The starting design is a nanobody that rests two of its loops, CDR2 and CDR3, against a winged helix-turn-helix domain-containing protein from Candidatus Borrarchaeum sp. All structures here are predicted, and every verdict on binding comes from scoring those models rather than from measurement.

The target, possibly one domain of the full protein: MAAVEEIDVSREFRPITVEKKIPPSARVVYDLLKKNGPLTAKDILRQCNLAPRTVRYALKKLLDGELIRRLPNLSDMRQNIYLLREVN

The starting nanobody: QVQLVESGGGSVQAGGSLRLSCAASGRTSSTKNMAWFRQAPGKERENVAVIWWFNGITYYAESVKGRFTISRDNAKNTVYLQMNSLKPEDTAVYYCAAGEGNYYSFRRESSYKYWGQGTQVTVSS

This is the structural model for those sequences.
Amino acid sequence: MAAVEEIDVSREFRPITVEKKIPPSARVVYDLLKKNGPLTAKDILRQCNLAPRTVRYALKKLLDGELIRRLPNLSDMRQNIYLLREVN
Amino acid sequence: QVQLVESGGGSVQAGGSLRLSCAASGRTSSTKNMAWFRQAPGKERENVAVIWWFNGITYYAESVKGRFTISRDNAKNTVYLQMNSLKPEDTAVYYCAAGEGNYYSFRRESSYKYWGQGTQVTVSS
């Protein structure tokens, strides 16, 4: 299953990721969002071994670096939904 | 191979409602999100709504927020678009699309691998 077309998608992601310096914990969270799409902080905690304050730190670094976006969860306004930021 | 078949299109008066369905045969866990797009005559195709299978999170274009609702039925591998308070500006061919994991561009057509043939929605004043 070596589909050549998947290389183009990988190239598109790699330049964005490589251009930003981020901590290892932020890389873990970024990769979860890349794999699963939009997630809440609860979703992220269920999908990795990071402590809650480490997830908060990671999300802050990704938000400050403009690598992800935050949207309100219309079903639960106490939660935010995090997703990868669209690239031009 | 995932095949998408839309249904439920038709003609309605302004203020009316329609419900579109998209049956996704052959869908697997690699299908991460599904979306509705629409194309009005002479315009580019635009995203209307998105739903992610993992957690049911939804996204809506600003022009349809509060009027349209995207939903899914996991058992039937079907996605729906409930369209209420329809306006003449909603007249378009509506397309169902399925994506496999490019989440940073979920509004772009290029992020969706599979497409239906479309269903016409016509809203008359």

Residues are numbered sequentially along each chain, not by an antibody scheme. In the binder's CDR2, W52 lies against the target's P38, F54 against L39 and Q47, and I57 against P38 and I81, while N55 hydrogen-bonds to the target's D43 and P38 backbone. In CDR3, Y103, Y104 and F106 meet the target's K34, L84 and L83, respectively. Every swap below is in the binder, and each variant is built on, and compared with, the best design so far.

## Tryptophan and lysine

What does K32W+Y104K do to the starting design? It brings a predicted loss. Before the swaps, the binder's K32 in CDR1 grazes the target's K35, and Y104 covers the target's L84. The variant cannot be placed reliably, so its contacts are unknown. Lysine may be a poor substitute for a ring against leucine, but either swap could be responsible.

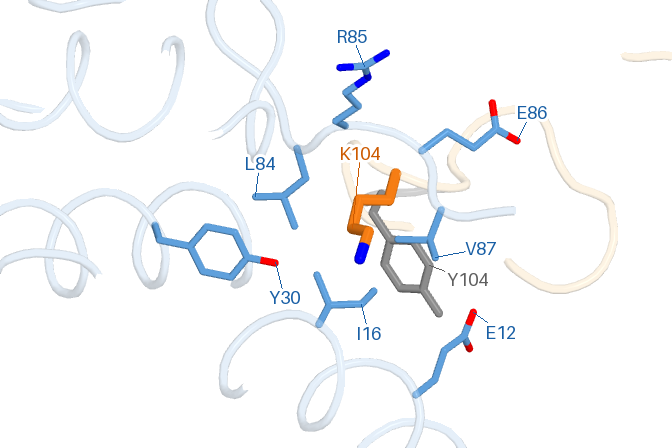
Y104K, laid onto the earlier pose near the target's L84, R85 and E86, with the old side chain gray, the new one orange and target residues blue. Here and below, any dashes link polar atoms that lie close in one sampled model; the text goes by what most predictions agree on, which may be fewer bonds.

## Three swaps in CDR3

How does Y104D+R108I+S111Y fare? It gives a large predicted gain and becomes the best design so far. Where tyrosine only leaned on the target's L84, D104 forms a salt bridge with R69, nestles against L83 and R85, pairs backbone to backbone with L84 and hydrogen-bonds to the E86 backbone. The binder's R108 had only brushed the target's E12 and E86, and neither I108 nor Y111 makes a lasting contact in this model.

The binder also shifts. Its N102 gains contact with the target's G37 and a backbone bond to L84, and S105 reaches E86, while F54 leaves L39 and N55 lets go of D43. An acid facing an arginine is a plausible source of the gain, though the three swaps are not separated.

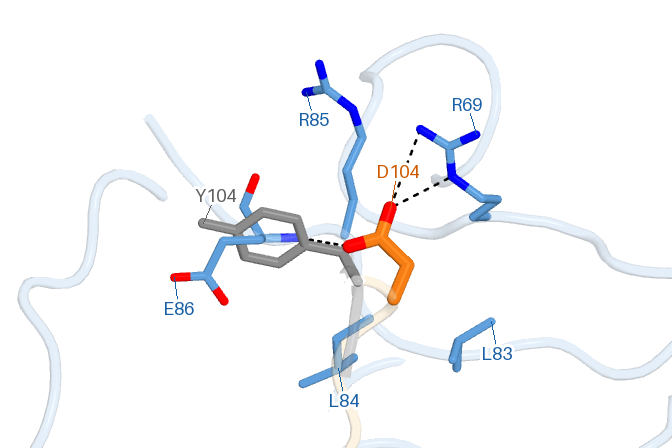
Y104D among the target's R69, L83, L84, R85 and E86, with the old binder laid onto the new pose.

## Glycine and tyrosine in CDR3

What follows from N102G+D104Y? A large predicted loss. The binder's N102 had bonded to the backbone of the target's L33, K34 and L84, whereas glycine holds nothing steadily. Y104 gives up the R69 salt bridge and settles against the target's K34 and L84. In the shifted pose, N55 regains its bond to D43, but the binder's F54, S105 and F106 each lose a contact. Removing two polar anchors together probably unseats the loop.

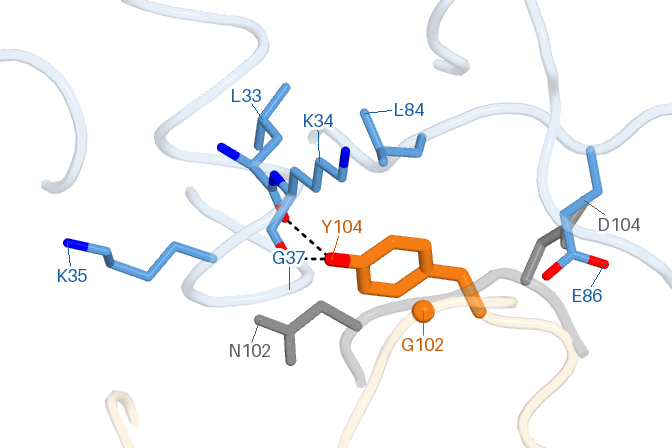
N102G+D104Y near the target's L33, K34, G37 and L84, with the old binder laid onto the new pose.

## Positions 33 and 57

Does N33R+I57Y help or hurt? It is predicted to be beneficial, and both swaps join the best design so far. The binder's residue 33 makes no stable contact before or after. Y57 keeps isoleucine's packing on the target's P38 and I81 and adds a hydrogen bond to D43. Tyrosine suits a nonpolar patch with an acid at its edge, although an indirect contribution from R33 cannot be excluded.

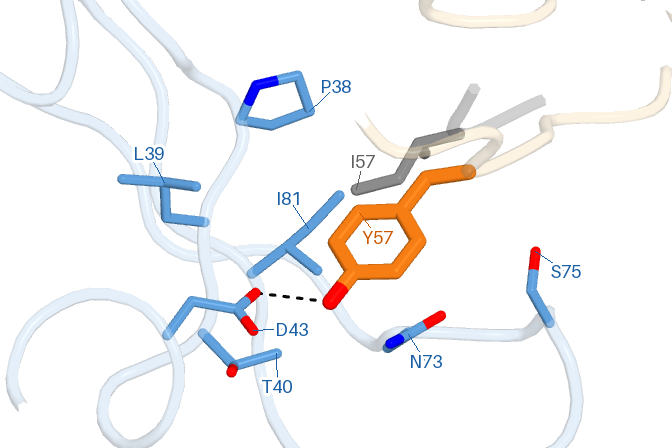
I57Y beside the target's P38, D43 and I81.

## Phenylalanine, serine and threonine

Where does Y57F+T58S+D104T land? It is far inferior by the score. F57 still covers the target's P38 and I81 but lacks the hydroxyl that bonded to D43. T104 retains the backbone pairing with L84 and bonds to E86, yet cannot form a salt bridge with R69. Binder position 58 only skims the target either way. With much of the packing preserved, the lost polar interactions are the likely cause.

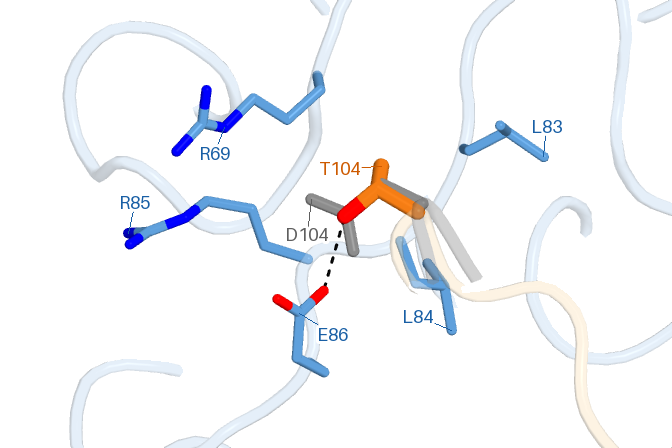
D104T beside the target's R69, L83, L84 and E86.

## Two rings and an amide

What happens with F54W+N102D+F106Y? The variant is predicted to be strongly deleterious, and no dependable pose emerges. In the best design so far, F54 touches the target's N36, F106 lies on L71 and L83, and N102 bonds to the backbone of L33, K34 and G37. Aspartate lacks the amide group that can donate hydrogen bonds to backbone carbonyls, which may matter, but the two ring swaps could also contribute.

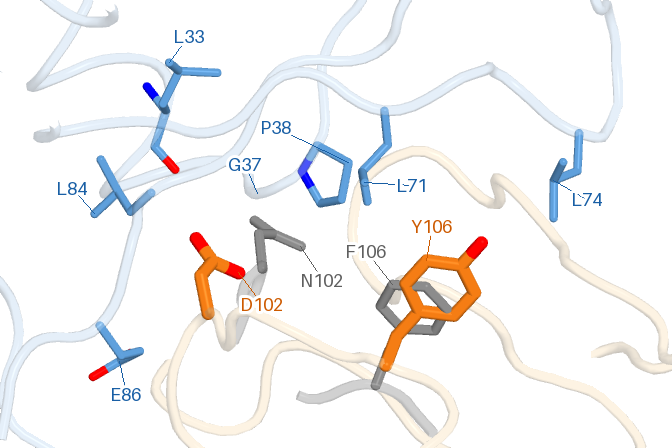
N102D+F106Y near the target's L33, G37, L71 and L84.

## Position 110

Does S110N make a difference? It is predicted to be neutral and is not kept. Neither serine nor asparagine at this CDR3 position stays in contact with the target, so the exchange has little at the interface to alter.

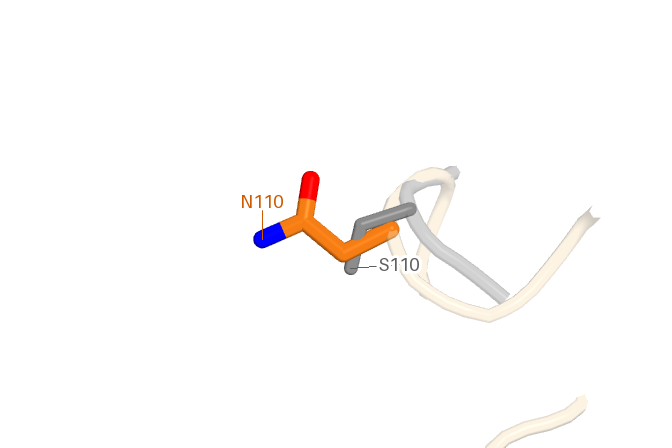
S110N, with no target residue close enough to be drawn.

## Histidine and threonine in CDR3

How does Y103H+S105T compare? It is about level by the score, and the best design so far stands. H103 lies against the target's L84 and E86 as tyrosine did, and T105 keeps touching E86 without serine's hydrogen bond. The pose moves, costing the binder's N102 its bonds to L33, G37 and L84. The contacts do not explain why these losses are tolerated.

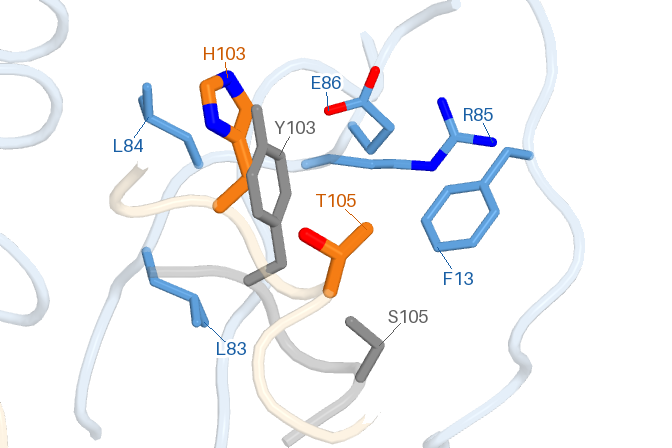
Y103H+S105T beside the target's L84, R85 and E86.

## Histidine in CDR2

What about F54H alone? This swap is predicted to be neutral and is not carried forward. Histidine rests on the target's N36 just as phenylalanine does, suggesting that this polar neighbor accepts either ring.

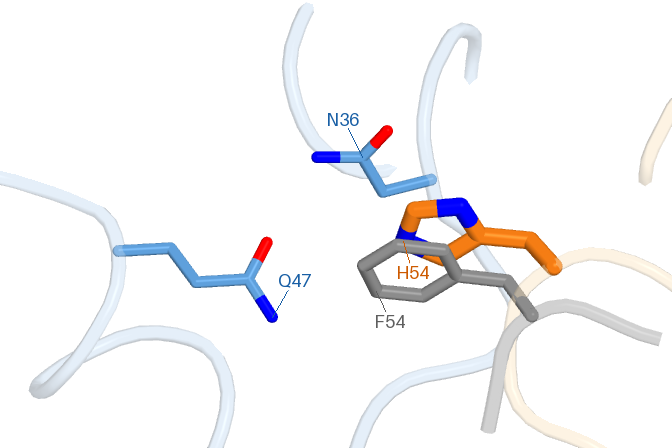
F54H near the target's N36 and Q47.

## Positions 52, 106 and 111

What is the effect of W52V+F106I+Y111H? It is a large predicted loss, with no trustworthy placement of the binder. W52 had covered the target's P38, and F106 its L71 and L83. Y111, in the best design so far, touches the target's E86 and hydrogen-bonds to N88. Shrinking all three side chains may remove too much contact surface, but their individual shares are unknown.

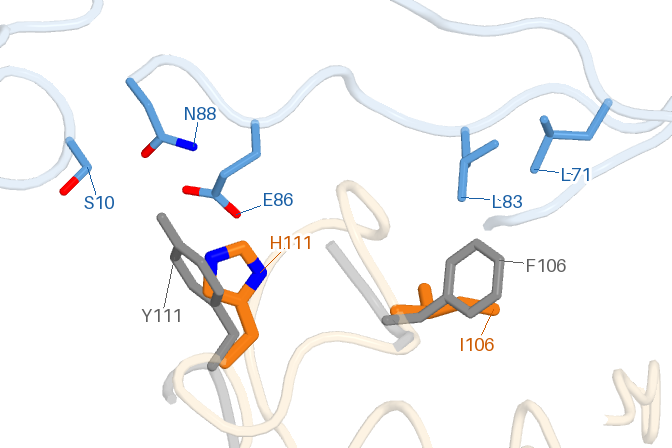
F106I+Y111H near the target's L71, L83, E86 and N88, with the variant laid onto the earlier pose.

## Glutamate at 104

How does D104E, one carbon longer, perform? It is inferior by the score. E104 forms salt bridges with both R69 and R85 of the target and keeps the backbone pairing with L84. However, it loses contact with L83 and the bond to the E86 backbone, and brings its charge close to that of E86. The binder's S105 also trades packing on E86 for a backbone hydrogen bond. Repulsion and a poorer fit may outweigh the extra salt bridge.

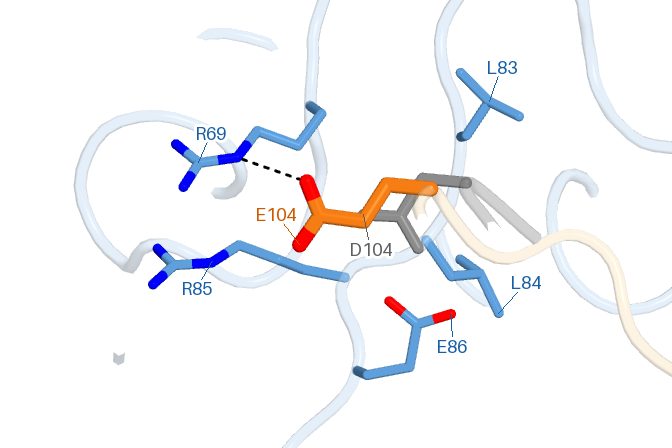
D104E among the target's R69, L83, R85 and E86.

## A proline and two serines

What comes of N55P+N102S+D104S? The combination is predicted to be highly deleterious, and the model cannot settle on a pose. The binder's N55 had bonded to the target's P38 backbone, N102 to the backbone around K34, and D104 to R69. Serine is shorter than either CDR3 residue and uncharged, while proline constrains the CDR2 backbone. Any of these changes could contribute.

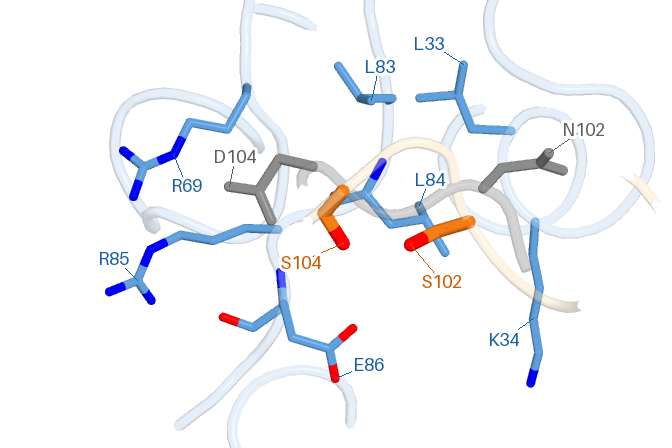
N102S+D104S near the target's L33, K34, R69 and L84, with the variant laid onto the earlier pose.

## Two prolines and a methionine

How does F54P+Y57M+N102P turn out? It produces a large predicted loss. P54 still meets the target's N36, and M57 still covers P38 and I81, though without the bond to D43. P102, having no hydrogen-bond donor, replaces asparagine's network with a glancing touch on L84. As the binder moves, its K65 reaches the target's L74 and its K32 loses a bond to the K35 backbone. Again, retained packing seems unable to make up for missing hydrogen bonds.

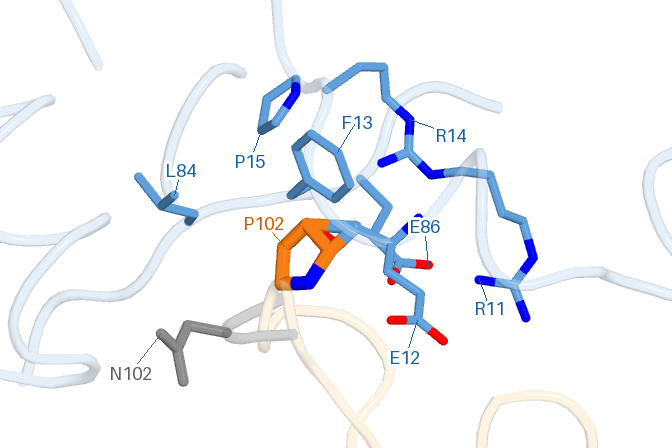
N102P near the target's F13, L84 and E86, with the old binder laid onto the new pose.

## Positions 102, 104 and 111

What does N102G+D104Y+Y111S do on the current background? It is far inferior by the score, and its pose is unresolved. The swaps remove the side chains through which the binder held the target's backbone around K34, its R69 and its N88. Since N102G+D104Y already gave a large predicted loss, this result says little about Y111S itself.

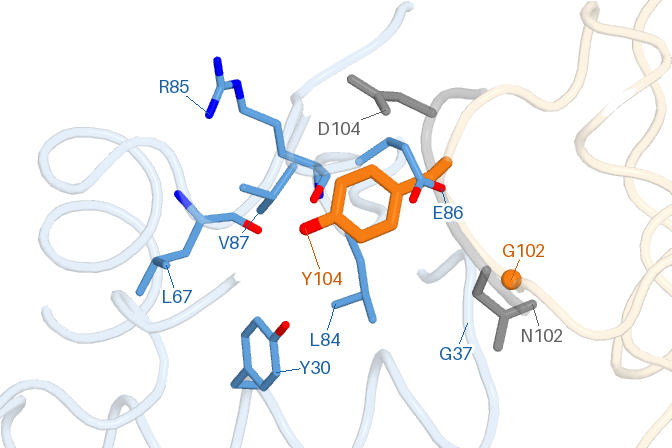
N102G+D104Y near the target's G37, L84, R85 and E86, with the variant laid onto the earlier pose.

## Two tyrosines and an isoleucine

Is F54Y+Y57I+D104Y a gain or a loss? It is a predicted loss. Y54 comes away from the target's N36, and I57 keeps P38 but loses I81 and the D43 bond. Y104 lies against R69 and L71 and still pairs with the L84 backbone, without a salt bridge. In the altered pose, the binder's W52 reaches L83 and S105 makes a backbone bond to E86. These additions, perhaps with the retained N102, may explain why the loss is milder than in the other D104Y variants.

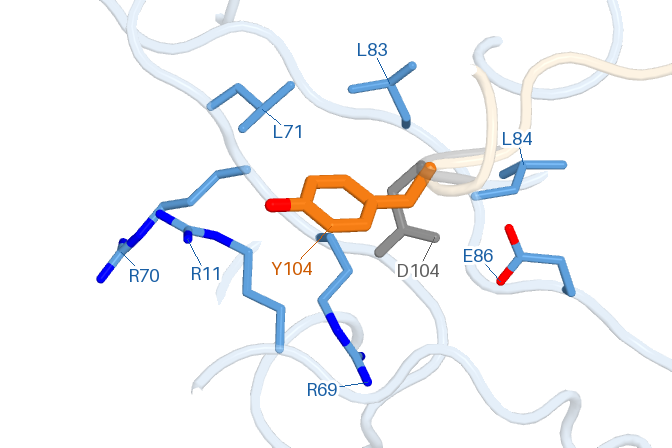
D104Y beside the target's R69, L71, L83 and L84, with the old binder laid onto the new pose.

## Valine in CDR1

What does K32V do by itself? It is predicted to be deleterious. The binder's lysine hydrogen-bonds to the backbone of the target's K35, whereas valine makes no sustained contact and the pose shifts. A short, nonpolar side chain apparently cannot replace this long-reaching donor.

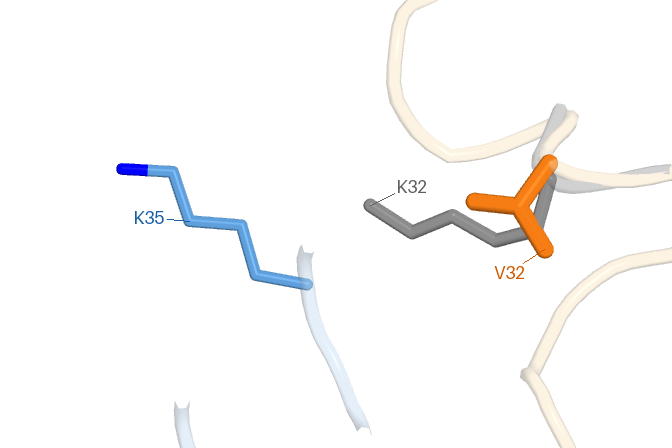
K32V near the target's K35, with the old binder laid onto the new pose.

## Histidine at 105

How does S105H rank? It is inferior by the score. Histidine still touches the target's E86 but loses serine's hydrogen bond to it. Threonine also lost that bond in a neutral variant, so histidine's bulk may matter more than the missing bond.

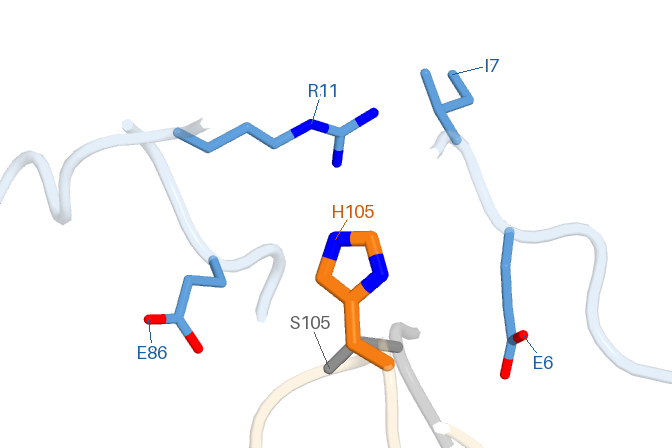
S105H near the target's R11 and E86.

## Moving the aspartate

What if the acid moves one place, in D104A+S105D? The result is a predicted loss. D105 takes over the salt bridge with the target's R69 and touches E86 without serine's hydrogen bond. A104 keeps contact with R69 and the L84 backbone but loses L83, R85 and E86. The binder shifts, bringing W52 onto L83. The salt bridge alone appears insufficient to reproduce aspartate's fit at 104.

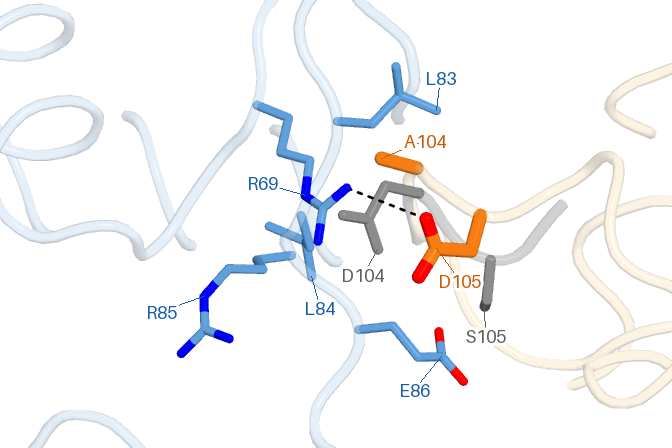
D104A+S105D among the target's R69, L83, L84 and E86.

## Leucine in CDR2

What does N55L bring? It gives a predicted gain and becomes the best design so far. The binder trades asparagine's hydrogen bond to the target's P38 backbone for leucine's packing against L39 and D43. The pose adjusts, and the binder's Y57 now packs against D43 as well as bonding to it. Nonpolar contact beside L39 seems worth more here than the bond it replaces.

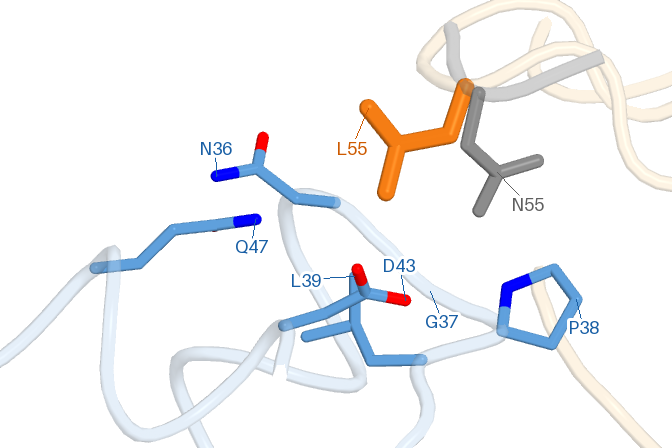
N55L beside the target's P38, L39 and D43.

## What this target wants

The best design overall carries N33R+N55L+I57Y+Y104D+R108I+S111Y. It is far superior to the start by the score, and its interface is predicted with confidence.

Its sequence: QVQLVESGGGSVQAGGSLRLSCAASGRTSSTKRMAWFRQAPGKERENVAVIWWFLGYTYYAESVKGRFTISRDNAKNTVYLQMNSLKPEDTAVYYCAAGEGNYDSFRIESYYKYWGQGTQVTVSS

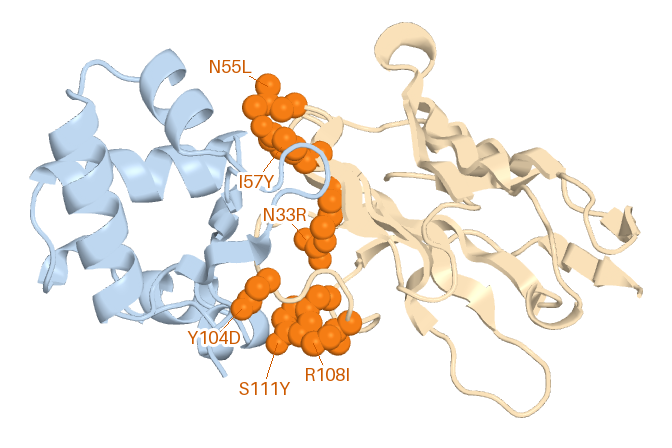
The final complex, with the target pale blue, the binder pale orange and side chains that differ from the start as orange spheres.

In the binder's CDR3, the predictions favor aspartate at 104, where a short acid pairs with the target's R69 while the loop bonds to the L84 and E86 backbone. They also favor asparagine at 102, facing the backbone of the target's L33, K34 and G37. Every variant replacing it is a large predicted loss, though each carries other swaps. A small polar residue suits 105, beside the target's E86.

In CDR2, the models prefer leucine at 55 against the target's L39, and tyrosine at 57, covering P38 and I81 while bonding to D43. In CDR1, they favor lysine at 32, which reaches the target's K35 backbone. The binder's W52, F106 and Y111 provide aromatic contact with P38, L71 and L83, and E86, respectively, though none is tested alone. There is some latitude at binder positions 54, 103 and 110.

The predictions argue against lengthening, moving or removing the acid at 104, placing a bulky ring at 105, or putting a short nonpolar residue at 32. They favor keeping the binder's polar anchors intact and adding packing beside the target's P38 and L39.